# Nanobody design against a YhbY family RNA-binding protein

The target is a YhbY family RNA-binding protein from an Archaeoglobi archaeon.

Target sequence, possibly a single domain: MLRLCNTMNAIHSKPHVQIGKAGLSEGVIEEIKRQLEDRKVIKIRFMKSIAKKREVVDDLVREIAIRTGCEVEDIRGRTAVIRKVKKEV

Starting nanobody, numbered sequentially along its chain: QVQLVESGGGLVQPRGSLRLSCAASGFTFSNYMMSWYRQAPGKEREMVSTISSLGRWTNYSDSVKGRFTISRDNAKNTVYLHMNSLKPEDTAVYYCNAPQDPDIPWGQGTQVTVSS

Here is the predicted structure of the unmutated complex.
Amino acid sequence: MLRLCNTMNAIHSKPHVQIGKAGLSEGVIEEIKRQLEDRKVIKIRFMKSIAKKREVVDDLVREIAIRTGCEVEDIRGRTAVIRKVKKEV
Amino acid sequence: QVQLVESGGGLVQPRGSLRLSCAASGFTFSNYMMSWYRQAPGKEREMVSTISSLGRWTNYSDSVKGRFTISRDNAKNTVYLHMNSLKPEDTAVYYCNAPQDPDIPWGQGTQVTVSS
């Protein structure tokens, strides 16, 4: 059976990674990379302790994208859906 | 060869508008988020705006929010910065870059000068 809406499935799933007050440590970045490799599309939740405003969520998402090489698919509240990008030659 | 070429800068009066373009070649542009940076004399280069590889997410520094709009056209391998309500403080050399890949070199930039 063909499954569509991989991004929609991730939007409605439980978070695959949660980020709290410790922030974007190397360990968190490596976990995000591993989850992206395994699942292709994942949901990240930012706890209130680190992200009280949308601007902070946007800054964190930009940093994640730079450090992991992912595509940002969707941001809702304190959550982001990101996708593994295949680089073509 | 991998190349980023900025254009569209110039001299403009306060409250004026400009559209900057950045043409990419030598790499698969649609795989990369793109950012605009600017550097004023004696200051460090600072991020102005970022757009995700498919254009679904954008981010702006506080100093340009509401005045500048980033966009991209992946069919033309080009990222744009539409600058409105320009202020003398926006005077700088503007650069585009692909921050996810440090091997992609900076271009020469394009000068934007807003008269006082």

The structures are computed, as is every verdict on whether binding strengthens, weakens or holds; nothing is measured.

Trial 1. S35→Y + R56→K is applied to the starting design, our initial baseline. The nanobody's S35, in CDR1, hydrogen-bonds to R62 on a target helix, while R56, in CDR2, only grazes the target's V72 and E73. Predicted affinity falls sharply, and the variant has no reliable binding pose. Lysine keeps the charge at 56, so I suspect the tyrosine, which may crowd R62, though the pair cannot be separated.

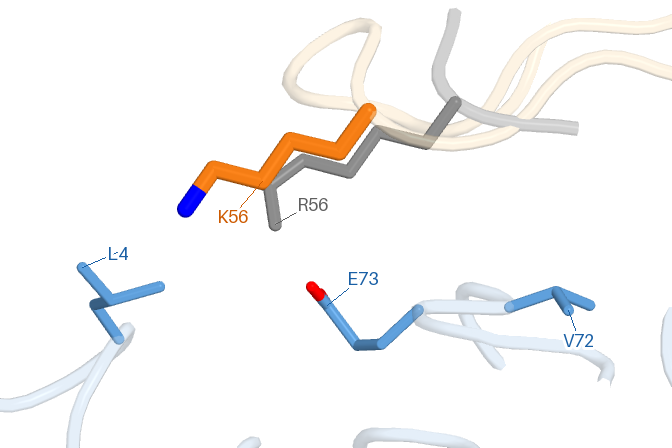
R56→K near target L4, V72 and E73, with the old side chain in gray, the new one in orange and target residues in blue. These views use one predicted model apiece and draw its polar contacts as dashes; the discussion ignores those that don't recur across predictions.

Trial 2. R56→S + W57→L changes neighbors in CDR2. R56 is peripheral, while W57 hydrogen-bonds to the target's D58 and packs against D58, V61, R62, V72 and I75, spanning helix and strand. There is a large fall in predicted affinity, with no convincing complex. Leucine is hydrophobic but lacks both the breadth of the indole and its NH donor, which makes it the likelier cause.

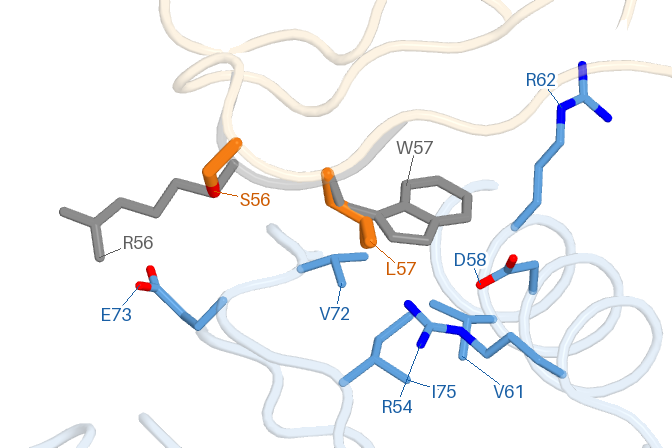
R56→S + W57→L, superposed on the baseline pose, with target D58, V61, R62, V72, E73 and I75.

Trial 3. S52→N + D101→E pairs a CDR2 serine that brushes the target's E71 and V72 with a CDR3 aspartate that has no persistent target contact. Predicted affinity falls steeply, and the binding mode becomes uncertain. The contacts do not explain this. Either residue might help shape its own loop, but that is conjecture.

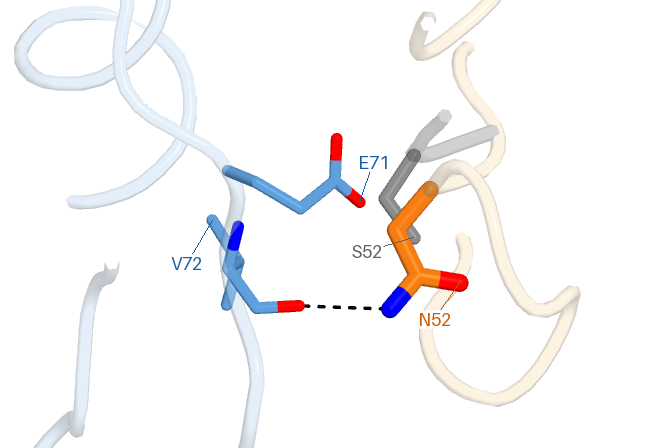
S52→N beside target E71 and V72.

Trial 4. In N31→Q + S52→R, the CDR1 asparagine rests on V85 in the target's C-terminal tail, and the serine again lies at the edge of E71 and V72. The predicted affinity falls a long way, and no dependable pose emerges. Arginine might seem a natural partner for E71, but a nearby opposite charge helps only if the geometry allows pairing. The longer glutamine could also be responsible.

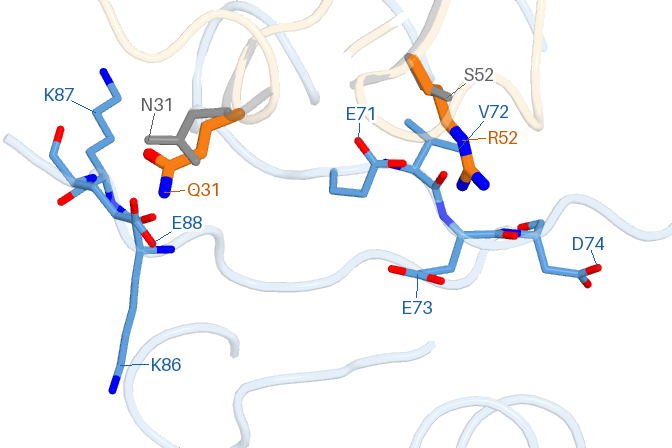
N31→Q + S52→R, superposed on the baseline pose, with target E71 to D74 and K86 to E88.

Trial 5. S35→R + D101→A replaces the serine that hydrogen-bonds to target R62, along with the CDR3 aspartate that makes no lasting contact. Predicted affinity falls heavily, leaving the nanobody without a well-defined placement. An arginine at 35 would bring bulk and positive charge up against R62, a plausible reason, although removing the aspartate may contribute.

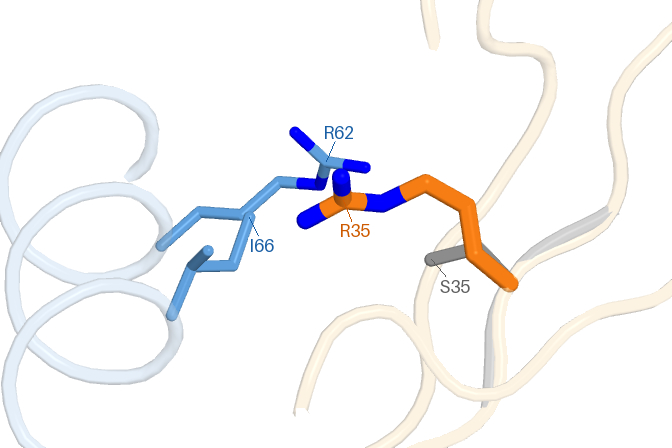
S35→R, superposed on the baseline pose, with target R62 and I66.

Trial 6. L54→S + W57→Y is confined to CDR2. L54 packs on the target's E71 and hydrogen-bonds to it through its own backbone, and W57 covers the patch around target V61, V72 and I75. A steep fall in predicted affinity follows, with no trustworthy pose. Serine could keep the backbone bond but offers little packing, and tyrosine has a smaller ring with its donor in a different place. Both may thin out the contact surface.

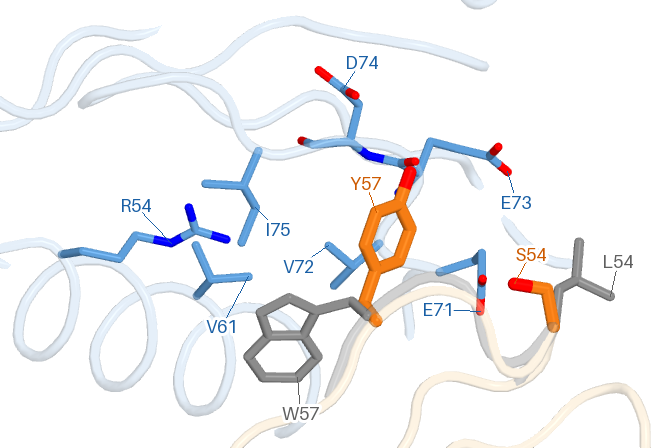
L54→S + W57→Y, superposed on the baseline pose, with target V61 and E71 to I75.

Trial 7. S53→L + Q100→G involves two polar contacts. In CDR2, S53 bonds to target E71 through both backbone and side chain. In CDR3, Q100 hydrogen-bonds to the backbone of target A65 and C70 and lies against G69. Predicted affinity falls drastically, and the model cannot settle on a complex. Neither new residue has a side chain that can hydrogen-bond, so the variant probably loses its hold on the helix end and the adjoining strand together.

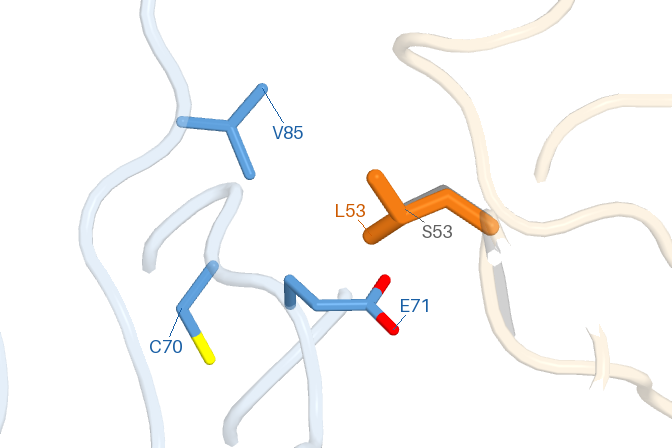
S53→L, superposed on the baseline pose, with target C70, E71 and V85.

Trial 8. S52→E + R56→S alters two CDR2 residues that only skim the target strand, at E71 and V72 and at V72 and E73 respectively. Here predicted affinity falls far below the baseline, without a credible pose. Electrostatics offers a reading: the pair adds a negative charge and removes a positive one opposite a strand that already carries two glutamates.

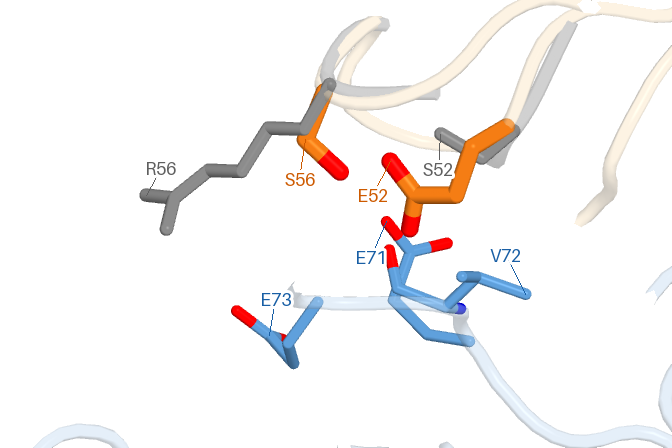
S52→E + R56→S, superposed on the baseline pose, with target E71, V72 and E73.

Trial 9. W57→Q + N59→H replaces the broadly packed CDR2 tryptophan and a nearby asparagine that lightly touches the target's D58, D59 and R62. Predicted affinity falls severely, and no binding mode stands out. Glutamine can donate a hydrogen bond but would cover little of the target's valines and isoleucine. The histidine's share is unknown.

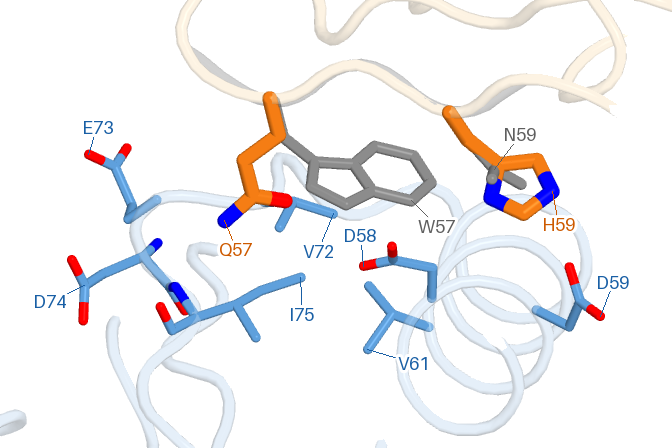
W57→Q + N59→H, superposed on the baseline pose, with target D58, D59, V61, V72 and I75.

Trial 10. T28→Y + T50→D acts on separate parts of the site. T28, in CDR1, hydrogen-bonds to the backbone of E88 in the target's tail, and T50, in CDR2, packs on and hydrogen-bonds to target R62. Predicted affinity rises greatly, and this variant becomes the baseline. D50 forms a salt bridge with R62 while still packing against it, and Y28 lies on target E88 and V89. The nanobody's M33 shifts from target A65 to I66, and its S35 gives up the bond to R62. A carboxylate facing that arginine is an attractive explanation, but the tyrosine's packing arrives with it and may share the credit.

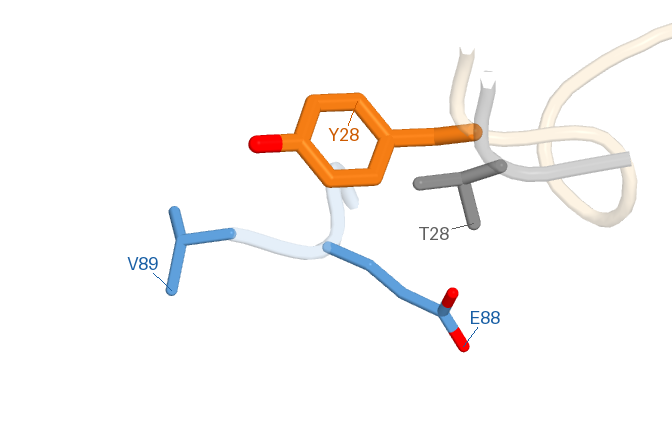
T28→Y with target E88 and V89.

Trial 11. N31→Q + W57→D is made on the new baseline, where N31 still rests on target V85, and W57 bonds to target D58 and packs on V61, R62, V72 and I75. The result is a large fall in predicted affinity and an unresolved pose. Aspartate would strip away the hydrophobic cover and put a negative charge near D58. That seems sufficient, though glutamine at 31 has now appeared in two poorly ranked pairs.

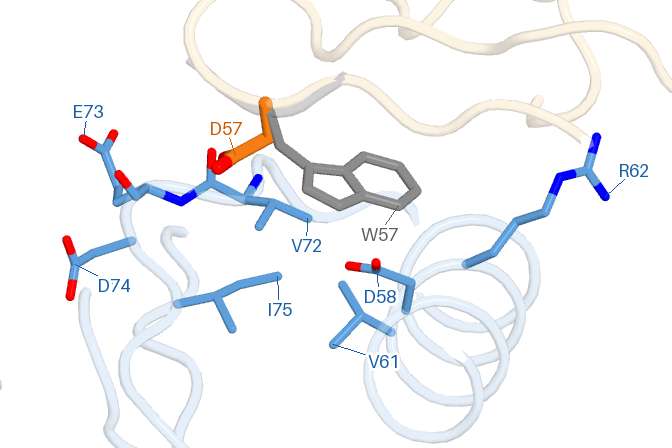
W57→D, superposed on the baseline pose, with target D58, V61, R62, V72 and I75.

Trial 12. N31→E + S52→Y replaces the asparagine on target V85 and the serine that just reaches target V72. Predicted affinity is essentially unchanged, and the baseline stays. E31 keeps the V85 contact but sits near the like-charged E88. Y52 packs on V72 and hydrogen-bonds to the backbone of target R62. Around it, the nanobody's L54 moves from target E71 to E73, and W57 trades packing on V61 and R62 for D74. Gains and losses may cancel. Evidently position 52 can hold a large residue, so size alone does not explain the earlier results there.

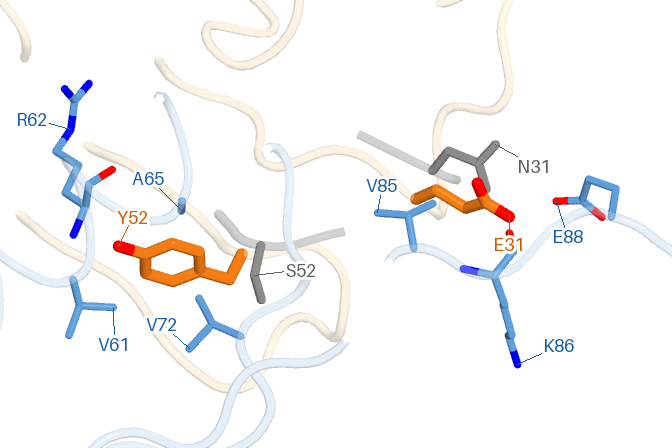
N31→E + S52→Y with target V61, R62, A65, V72, V85 and E88.

Trial 13. Y28→R + N59→D exchanges the CDR1 tyrosine lying on target E88 and V89 and the CDR2 asparagine at the fringe of target D58 and R62. Predicted affinity falls sharply, with no secure placement of the nanobody. Each new charge could find a partner, but each also has like-charged target residues nearby: K86 and K87 for the arginine, D58 for the aspartate. Repulsion at either site is possible.

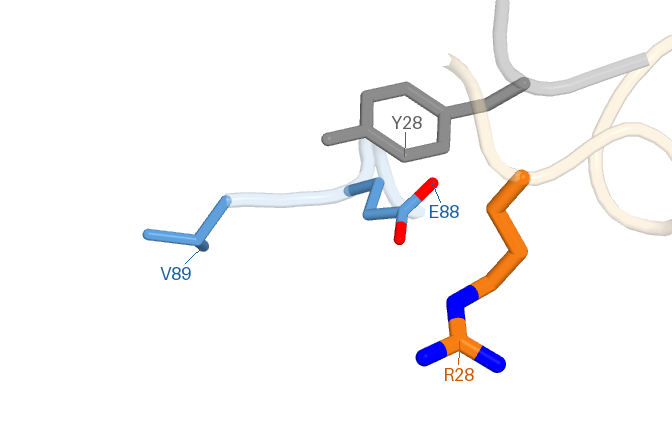
Y28→R with target E88 and V89.

Trial 14. Y28→T + N31→T restores the original residue at 28, where tyrosine packs on target E88 and V89, and replaces the asparagine on target V85. Predicted affinity rises clearly, making this the baseline. T28 packs on E88 and hydrogen-bonds to its backbone, including a backbone-to-backbone bond. T31 keeps V85 and bonds through its own backbone to target K87. The nanobody's F27 now reaches V89, and Q100 gains a bond to K87. The β-branched threonines may favor a CDR1 conformation that lines up with the tail. Tyrosine at 28 is thus dispensable, which points toward D50 in trial 10 without isolating it.

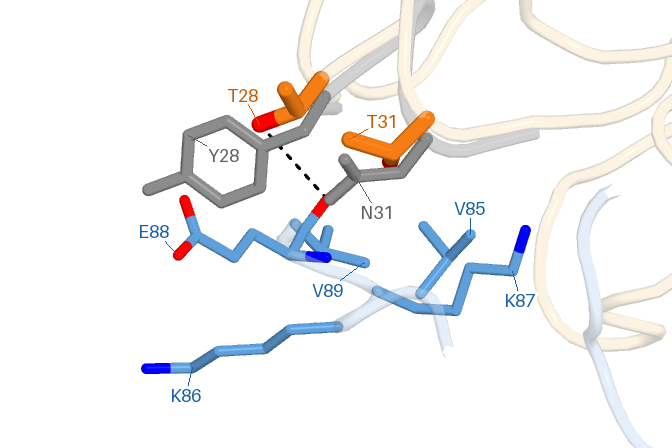
Y28→T + N31→T with the target tail, V85 to V89.

Trial 15. S52→R + L54→I concerns the serine that skims target E71 and V72 and the leucine that packs on E71 and bonds to it through the backbone. Predicted affinity falls by a wide margin. R52 packs on V72 but gains no salt bridge, and I54 scarcely reaches E71. The nanobody also loses the backbone bond from S53 to E71, the salt bridge that R56 makes with target E73 in the baseline, and F27's contact with V89. CDR2 appears to be displaced from the strand, whether by the arginine, the branched isoleucine or both.

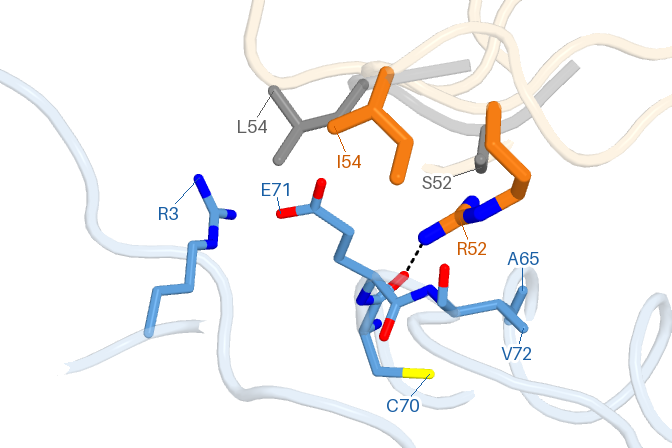
S52→R + L54→I with target R3, A65, C70, E71 and V72.

Trial 16. T31→D + G55→Y replaces the threonine that engages target V85 and K87 and a CDR2 glycine with no regular target contact. Predicted affinity falls, plainly but not drastically. D31 retains V85 but loses the K87 bond, and Y55 finds no steady partner. Although the nanobody's M33 picks up target R62, the F27–V89 packing, the T28–E88 backbone pairing and the Q100–K87 bond all disappear. These losses cluster on the target's tail, suggesting that aspartate undoes the arrangement threonine supports. A cost from losing the flexible glycine cannot be excluded.

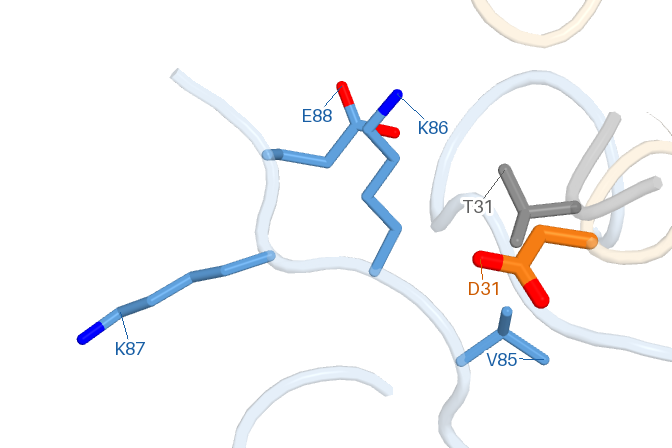
T31→D with target V85, K86, K87 and E88.

Trial 17. G26→I + P99→Q changes a CDR1 glycine that grazes target V89 and a CDR3 proline that packs on target I66. Predicted affinity falls steeply, and no reliable complex is found. Glycine and proline both have unusual backbone preferences, so either loop may change shape. Glutamine is also a more polar partner for I66.

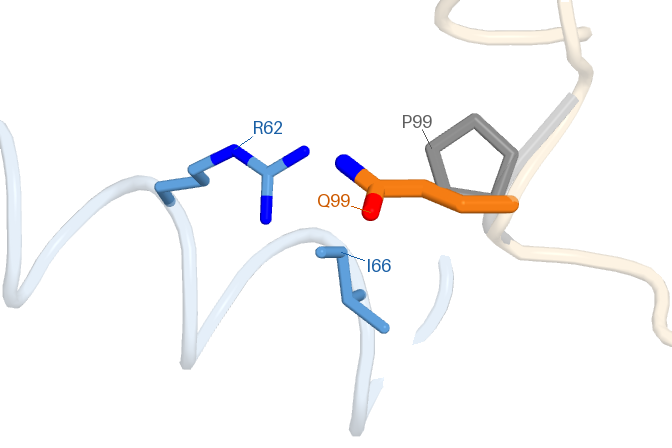
P99→Q, superposed on the baseline pose, with target R62 and I66.

The best design is the baseline from trial 14. It differs from the start by N31→T + T50→D, has a confidently modelled interface, and shows a large rise in predicted affinity over the starting nanobody.

Final sequence: QVQLVESGGGLVQPRGSLRLSCAASGFTFSTYMMSWYRQAPGKEREMVSDISSLGRWTNYSDSVKGRFTISRDNAKNTVYLHMNSLKPEDTAVYYCNAPQDPDIPWGQGTQVTVSS

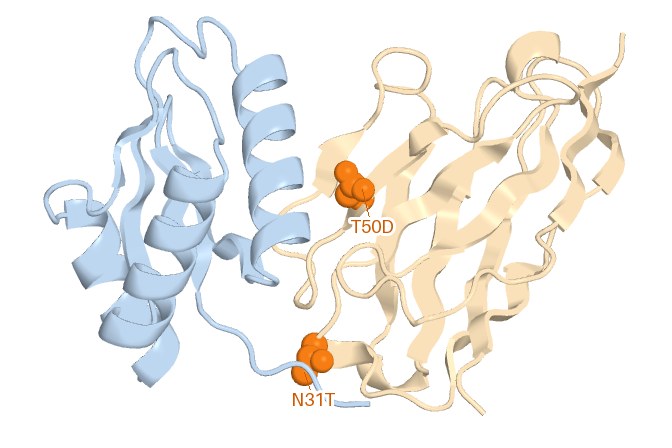
The final complex, with the target in pale blue, the nanobody in pale orange and the side chains that differ from the start as orange spheres.

On the target's helix, the predictions favor an aspartate at nanobody position 50 to pair with R62, supported by framework Y37 and M47. They favor tryptophan at 57, bonding to target D58 and covering V61, R62, V72 and I75. At the helix end, the nanobody's M33 and P99 give target I66 nonpolar partners, while Q100 supplies an amide for the backbone of A65 and C70.

Along the target's acidic strand, the favored CDR2 has a small hydroxyl at 53 and leucine at 54 against E71, with arginine at 56 for E73. Along the target's tail, V85 to V89, the models prefer threonines at 28 and 31, with backbone hydrogen bonds and flanking aromatic packing from the nanobody's F27 and Y32.

The predictions argue against replacing the nanobody's W57, putting a bulky residue at 35, adding charge at 52, placing aspartate at 31, or disturbing its S53, L54, P99 and Q100. Every replacement came as part of a pair, so these preferences are inferences, best supported where they recur, as at position 57.